Designing a nanobody against a Campylobacter WGR domain

The target is a WGR domain-containing protein from Campylobacter, and the sequence used may be a single domain of it. The site spans several strands and neighbouring loops. The binder is a 119-residue nanobody with three binding loops, CDR1, CDR2 and CDR3.

Target sequence: MSFIILHKTMQNHHIRYYSLELSATLFGEFIVKRTYGNVRFKSFTGQKINSFTNYKEAKQFFETMKNKKIRRGYNLPNHNI

Starting nanobody: QVQLVESGGGLVQAGGSLRLSCAASGSISRLNIMGWYRQAPGKQRELVAAILNDVAAYYADSVKGRFTISRDNAKNTVYLQMNSLKPGDTAVYYCNLDEPTFSGRSDYWGQGTQVTVSS

In silico complex, binder last:
Amino acid sequence: MSFIILHKTMQNHHIRYYSLELSATLFGEFIVKRTYGNVRFKSFTGQKINSFTNYKEAKQFFETMKNKKIRRGYNLPNHNI
Amino acid sequence: QVQLVESGGGLVQAGGSLRLSCAASGSISRLNIMGWYRQAPGKQRELVAAILNDVAAYYADSVKGRFTISRDNAKNTVYLQMNSLKPGDTAVYYCNLDEPTFSGRSDYWGQGTQVTVSS
Repeated sequence: MSFIILHKTMQNHHIRYYSLELSATLFGEFIVKRTYGNVRFKSFTGQKINSFTNYKEAKQFFETMKNKKIRRGYNLPNHNI
Repeated sequence: QVQLVESGGGLVQAGGSLRLSCAASGSISRLNIMGWYRQAPGKQRELVAAILNDVAAYYADSVKGRFTISRDNAKNTVYLQMNSLKPGDTAVYYCNLDEPTFSGRSDYWGQGTQVTVSS
């Protein structure tokens, strides 16, 4: 399973986060959950959930979304751990 | 089920320093934000500083340059180093752990620790 939190400091000095989690259900499905918000607020701004029947497809989606955010200036807090 | 235990508050003269600690225990989501809020008598509770993991920190304008938040993720412990304290920093300081959810209800608070800054 995969989990990562990305973050970006915005022009107004607020810090936004974007987390990605790949998990499996008890029924053999694979879920990619993306949660995003602002560090100063109590609730996340939004959440997207995508289901896949194939681990490879779920992992590819996870990596694609992660890389898209990195290209938009989001940073890894602990990339290699 | 998260418990927060604060320490490090007290009485200090203006210009002095204090270091607050807050240890979190229990079942903690991997996506969480720890931080410090403060509340003076008759005022609303305000965010002082918050940290996402151990590197991305936010500070209220009133404390920038004087306060530093840090976090030990292995111990789930957050620290607030408060330097150059002013009488206006007098408040009860609350540790907070926020686990962002759909409903916004996974919000945990410590009991608070008094910080008093005298002239």

All structures and outcomes here are computed predictions, with no experimental check. Numbering runs sequentially along each chain, without an antibody scheme. Every substitution is in the binder, and each design is built on and compared with the current lead, initially the starting nanobody.

What do Asp98Glu and Thr101Phe do in CDR3? Asp98 rests against the target's Lys42, while Thr101 only grazes its Ser43 and Phe44.

Result: The design comes out far behind in the prediction. The model cannot place it reliably, so there are no contacts to explain the loss or separate the substitutions.

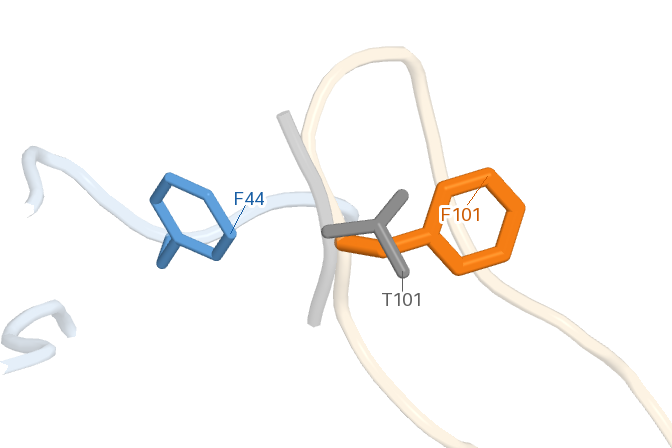
Thr101Phe beside target Phe44, with the old side chain gray, the new one orange and target residues blue. Throughout, dashed lines are the polar contacts of just the one model drawn; only those that persist from model to model count as bonds in the text.

How does Tyr58Arg in CDR2 fare with Phe102Val in CDR3? Tyr58 lies against the target's Arg40, and Phe102 against its Phe44.

Result: This pair comes out behind, with an uncertain binding position. Arginine may repel target Arg40, and valine offers less surface than a ring, but either explanation is a guess.

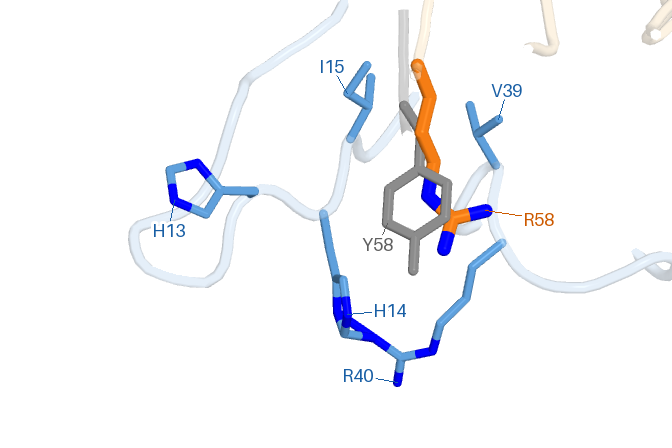
Tyr58Arg with target His13, His14, Ile15, Val39 and Arg40.

What follows from Leu31Tyr in CDR1? Leu31 sits among the target's Ile5, Tyr17, Ser19 and Thr35.

Result: The prediction puts it far behind and finds no dependable pose. A rigid ring is probably too bulky for this spot on the strands.

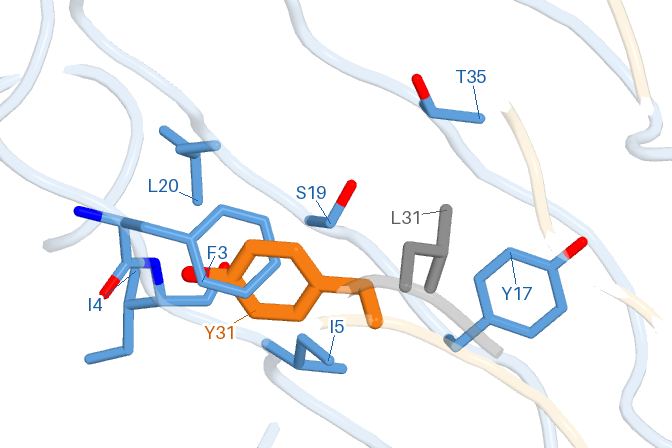
Leu31Tyr, laid onto the earlier pose, with target Ile5, Tyr17, Ser19 and Thr35.

What about Val55Ile in CDR2 with Pro100Tyr in CDR3? Val55 brushes the target's His7 and Pro77, and Pro100 meets its Tyr17 and Phe44.

Result: The design comes out ahead and becomes the current lead. Ile55 packs against target Ile5, His7 and Pro77. Tyr100 lies against target Tyr17, Ser43 and Phe44, hydrogen bonding to Tyr17 and the Phe44 backbone. Binder Asp98 gains a salt bridge to target Lys42, while binder Tyr37 loses its hydrogen bond there. Both larger side chains plausibly fill spare room, though their contributions cannot be separated.

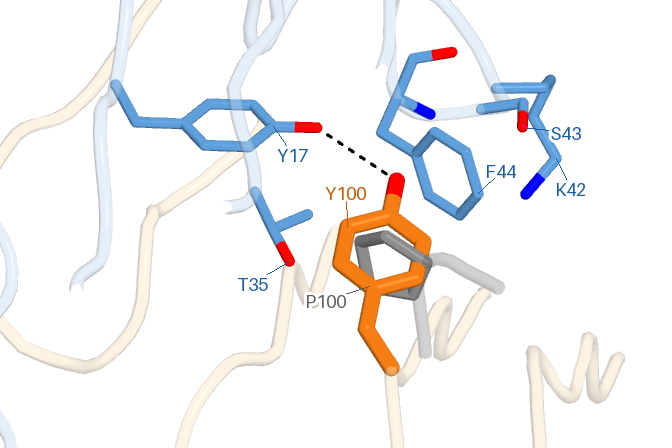
Pro100Tyr, with the old binder laid onto the new pose, near target Tyr17, Ser43 and Phe44.

How do Asp98Glu and Tyr100Phe compare? Asp98 pairs with the target's Lys42, and Tyr100 both packs and hydrogen bonds at its Tyr17 and Phe44.

Result: Coming out ahead in the prediction, this pair is carried forward. Glu98 keeps the salt bridge and also reaches the backbone of target Ser43. Phe100 keeps the packing without the hydrogen bonds, suggesting that the hydroxyl is dispensable. Glu98 also appeared in the losing design with Phe101, so its value may depend on its neighbours.

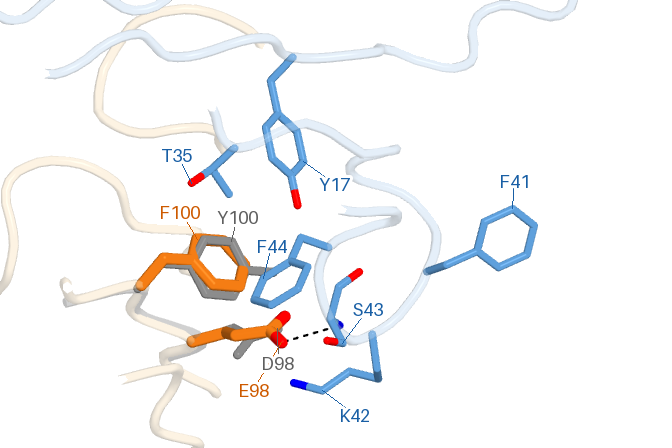
Tyr100Phe and Asp98Glu with target Tyr17, Lys42, Ser43 and Phe44.

What happens with Ile55Val and Phe100Trp? Ile55 touches the target's Ile5, His7 and Pro77, and Phe100 its Tyr17, Ser43 and Phe44.

Result: The design falls far behind. Val55 no longer reaches target Ile5, and Trp100 loses target Tyr17. Valine may be too short and tryptophan too broad to sit as before.

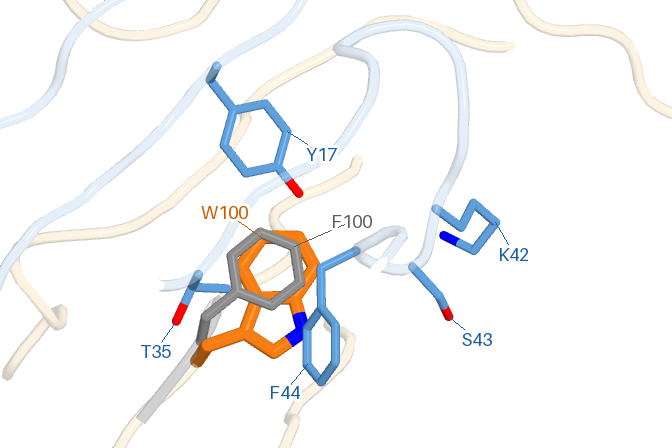
Phe100Trp with target Tyr17, Ser43 and Phe44.

What is the effect of Ile33Arg in CDR1 with Ile55Leu? Ile33 covers the target's Tyr17 and Val39, while Ile55 lies on its Ile5, His7 and Pro77.

Result: These substitutions come out far behind. Arg33 trades its nonpolar contacts for hydrogen bonds to the backbone of target Val39 and Arg40. It also presses on target Lys42, whose salt bridge with binder Glu98 disappears, perhaps disturbed by the added positive charge. Leu55 loses target His7.

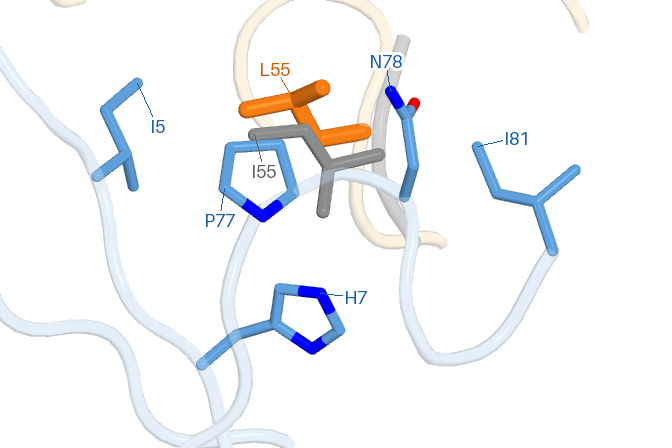
Ile55Leu with target Ile5, His7 and Pro77.

How does Arg105Tyr in CDR3 fare? Arg105 touches the target's Ser43 and sits near the like charge of its Lys42.

Result: It comes out far behind in the prediction. Tyr105 still touches target Ser43, while binder Asn53 and Ile55 lose target Ile5. Removing a like charge would seem helpful, and the local contacts do not explain the loss.

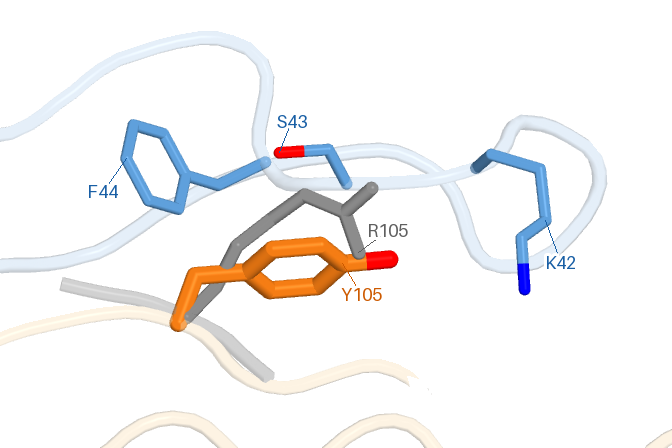
Arg105Tyr with target Lys42, Ser43 and Phe44.

What do Ile51Phe in CDR2 and Phe100Trp do together? Ile51 contacts the target's Ile81, and Phe100 its Tyr17, Ser43 and Phe44.

Result: The pair lands far behind, without a trustworthy pose. Tryptophan at 100 again accompanies a large loss, though it is not tested alone.

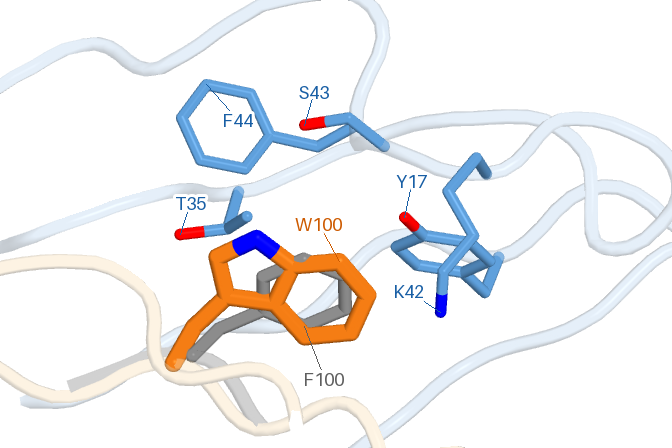
Phe100Trp with target Tyr17, Thr35, Lys42, Ser43 and Phe44.

What about Ile33Phe with Phe100Asn? Both original residues touch the target's Tyr17, with Ile33 also on its Val39 and Phe100 on its Ser43 and Phe44.

Result: This design comes out far behind and cannot be placed with confidence. A ring at 33 may crowd target Tyr17, while small, polar asparagine would cover the aromatic patch poorly.

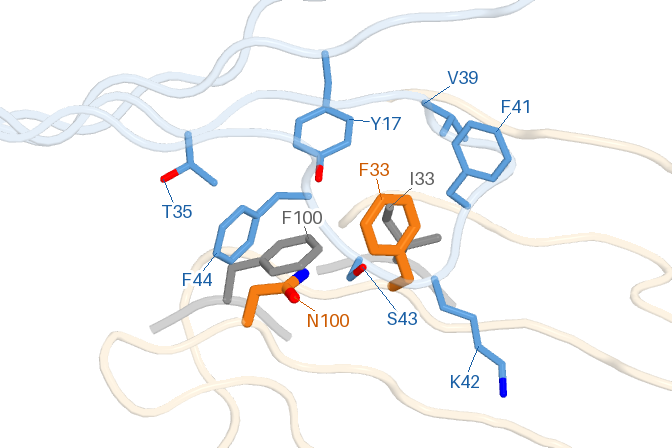
Phe100Asn and Ile33Phe with target Tyr17, Val39, Ser43 and Phe44.

What follows from Arg30Gly in CDR1 and Glu98Lys? Arg30 rests on the target's Phe3 and pairs with its Glu21. Glu98 pairs with its Lys42 and bonds to its Ser43 backbone.

Result: The prediction leaves this design far behind, its position unresolved. Neither replacement can make the original salt bridge, and Lys98 would probably repel target Lys42.

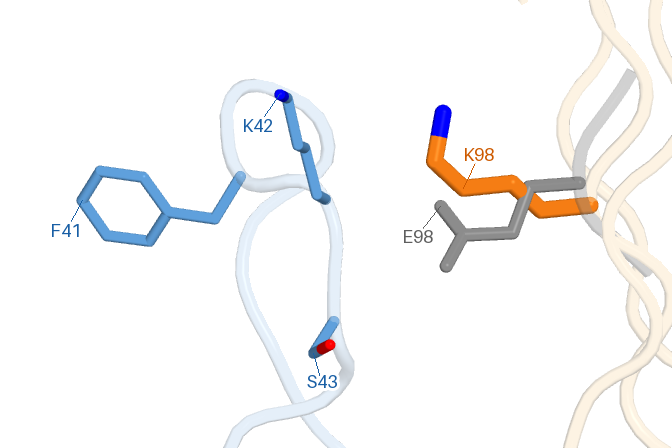
Glu98Lys with target Phe41, Lys42 and Ser43.

How do Leu52Trp in CDR2 and Phe100Val fare? Leu52 lies on the target's Ile5 and Tyr17, and Phe100 on its Tyr17, Ser43 and Phe44.

Result: They come out far behind, and no reliable complex emerges. Tryptophan may overfill one side of target Tyr17 while valine underfills the other.

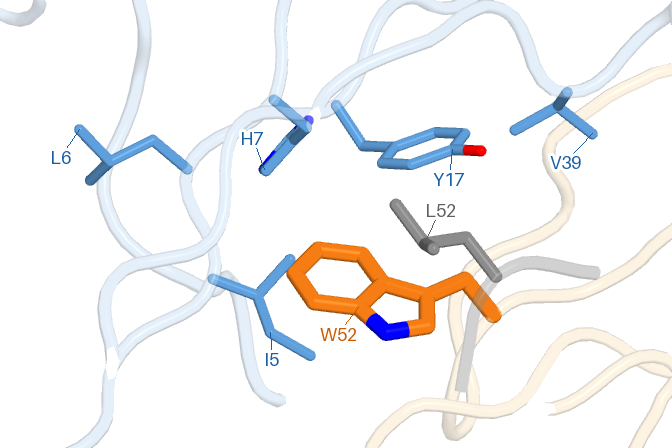
Leu52Trp, laid onto the earlier pose, with target Ile5, His7, Tyr17 and Val39.

What happens with Ile55Val and Thr101Gly? Ile55 meets the target's Ile5, His7 and Pro77, and the Thr101 backbone hydrogen bonds to its Lys33.

Result: The design comes out behind. Gly101 preserves the backbone bond, but Val55 retains only target Pro77. Reduced packing is a plausible cause, as is a floppier CDR3.

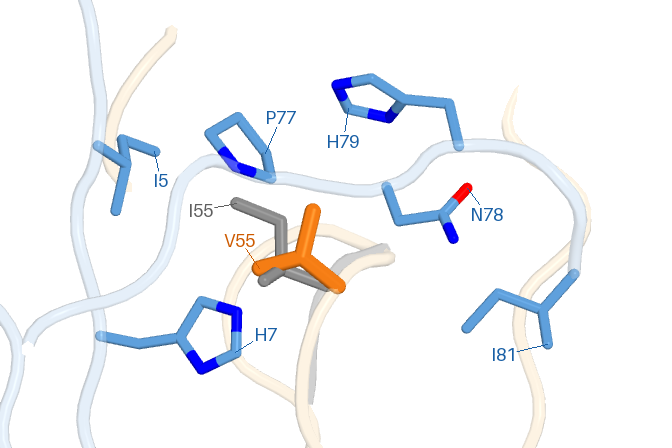
Ile55Val with target Ile5, His7 and Pro77.

What does Asn53Val do in CDR2? Asn53 sits against the target's Ile5.

Result: It comes out ahead in the prediction and becomes the current lead. Val53 only skims target Ile5, while binder Leu52 regains a contact with target Val39. Valine may help shape the loop, since its own contacts do not explain the gain.

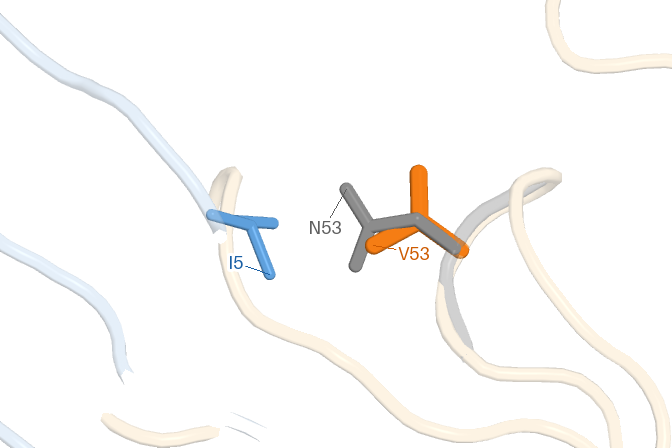
Asn53Val with target Ile5.

What about Leu31Met with Phe100Leu? Leu31 touches the target's Ile5, Tyr17, Ser19 and Thr35. In this lead, Phe100 touches its Tyr17, Thr35, Ser43 and Phe44.

Result: This pair comes out behind. Met31 keeps target Ile5 and Tyr17, Leu100 keeps only Tyr17, and binder Thr101 loses its bond to target Lys33. Both replacements are nonpolar, so shape seems to matter as well.

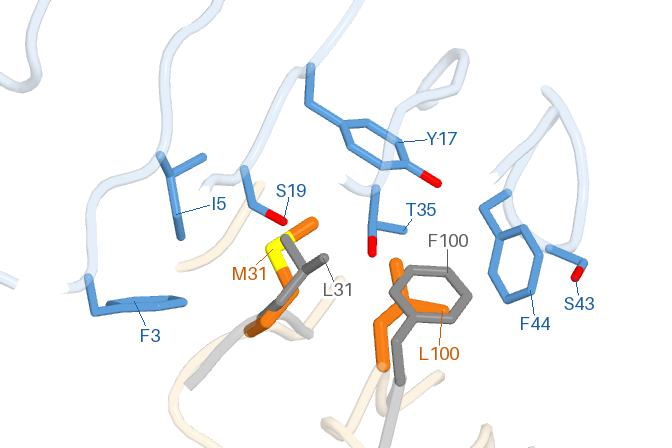
Leu31Met and Phe100Leu with target Ile5, Tyr17, Ser19, Thr35, Ser43 and Phe44.

How does Leu52Met compare? Leu52 now rests on the target's Tyr17 and Val39.

Result: The design drops far behind, with no settled pose. Given the earlier loss involving tryptophan, this position probably suits leucine's compact, branched shape.

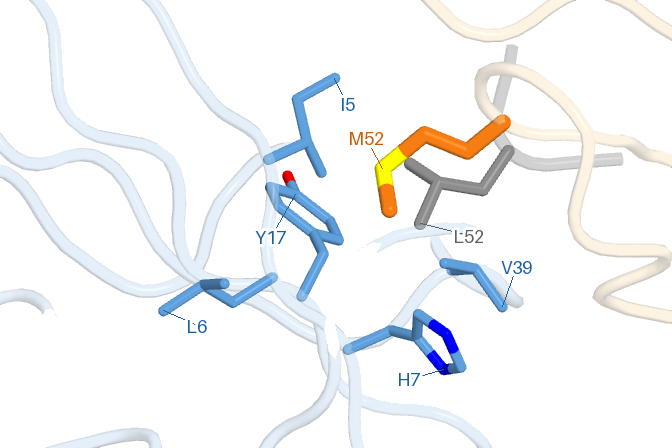
Leu52Met with target Ile5, His7, Tyr17 and Val39.

What is the effect of Ala50Val in CDR2? Ala50 makes only glancing contact with the target's Val39.

Result: It comes out about level, and the current lead stays. Val50 packs against target Val39, and binder Tyr58 picks up target His13 and Val39. Extra contact evidently need not improve the prediction.

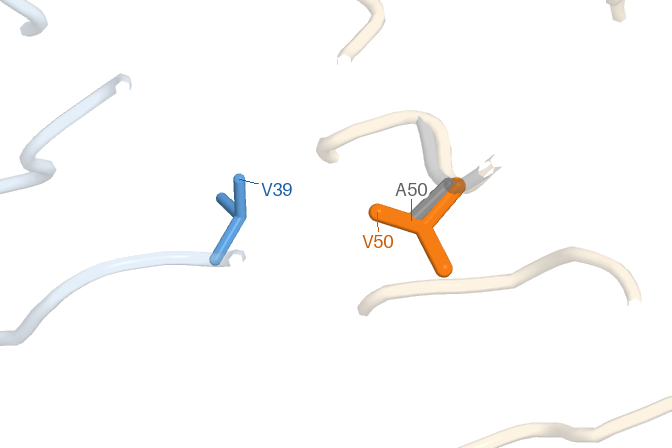
Ala50Val with target Val39.

What do Tyr58Phe and Arg105Tyr do together? Tyr58 lies against the target's His14 and Arg40, hydrogen bonding to the latter. Arg105 touches its Ser43, near its Lys42.

Result: The pair comes out ahead and is kept. Phe58 gives up the hydrogen bond but packs against target His13, His14 and Arg40. Tyr105 now bonds to the backbone of target Ser43, though binder Phe100 loses target Tyr17. Arg105Tyr alone fell far behind before Val53 was present, so its effect may depend on context, and neither substitution can be credited alone.

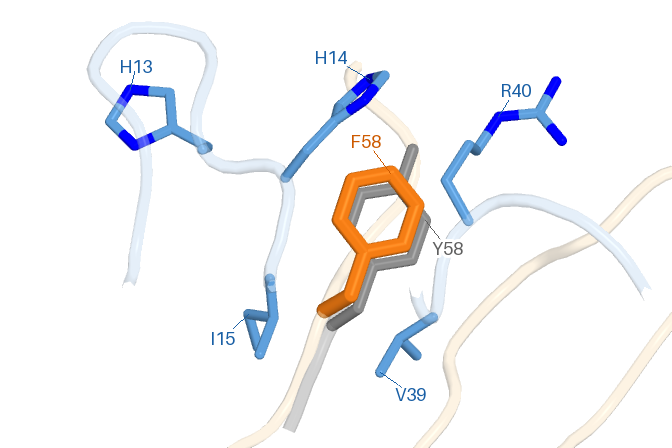
Tyr58Phe with target His13, His14 and Arg40.

This design is the overall best, far ahead of the start in the prediction and with a confidently modelled interface. It carries Asn53Val, Val55Ile, Tyr58Phe, Asp98Glu, Pro100Phe and Arg105Tyr.

Final nanobody: QVQLVESGGGLVQAGGSLRLSCAASGSISRLNIMGWYRQAPGKQRELVAAILVDIAAFYADSVKGRFTISRDNAKNTVYLQMNSLKPGDTAVYYCNLEEFTFSGYSDYWGQGTQVTVSS

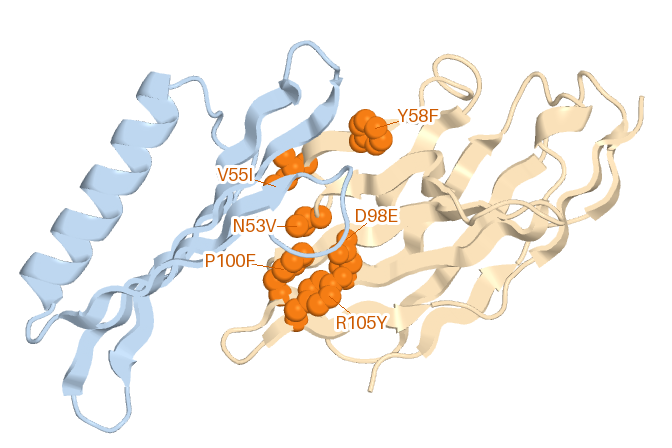
The whole final complex, with the target pale blue, the binder pale orange and side chains that differ from the start as orange spheres.

Against this target, the predictions favor closely fitting nonpolar side chains: binder Leu31, Ile33 and Leu52 around the target's Ile5, Tyr17 and Val39, Ile55 by its His7 and Pro77, and Val53 within CDR2. They favor phenylalanine at 100, against target Ser43 and Phe44, and at 58, against target His13, His14 and Arg40, the latter in company with Tyr105. The preferred design also pairs binder Arg30 with target Glu21, sets Glu98 and Asp107 beside target Lys42, and bonds its CDR3 backbone to target Lys33.

The predictions argue against replacing Leu31 or Leu52, even with methionine. With less certainty, since these changes came in pairs, they also disfavor positive charge at 33, 58 or 98, a ring at 33, valine or leucine at 55, and tryptophan or small side chains at 100.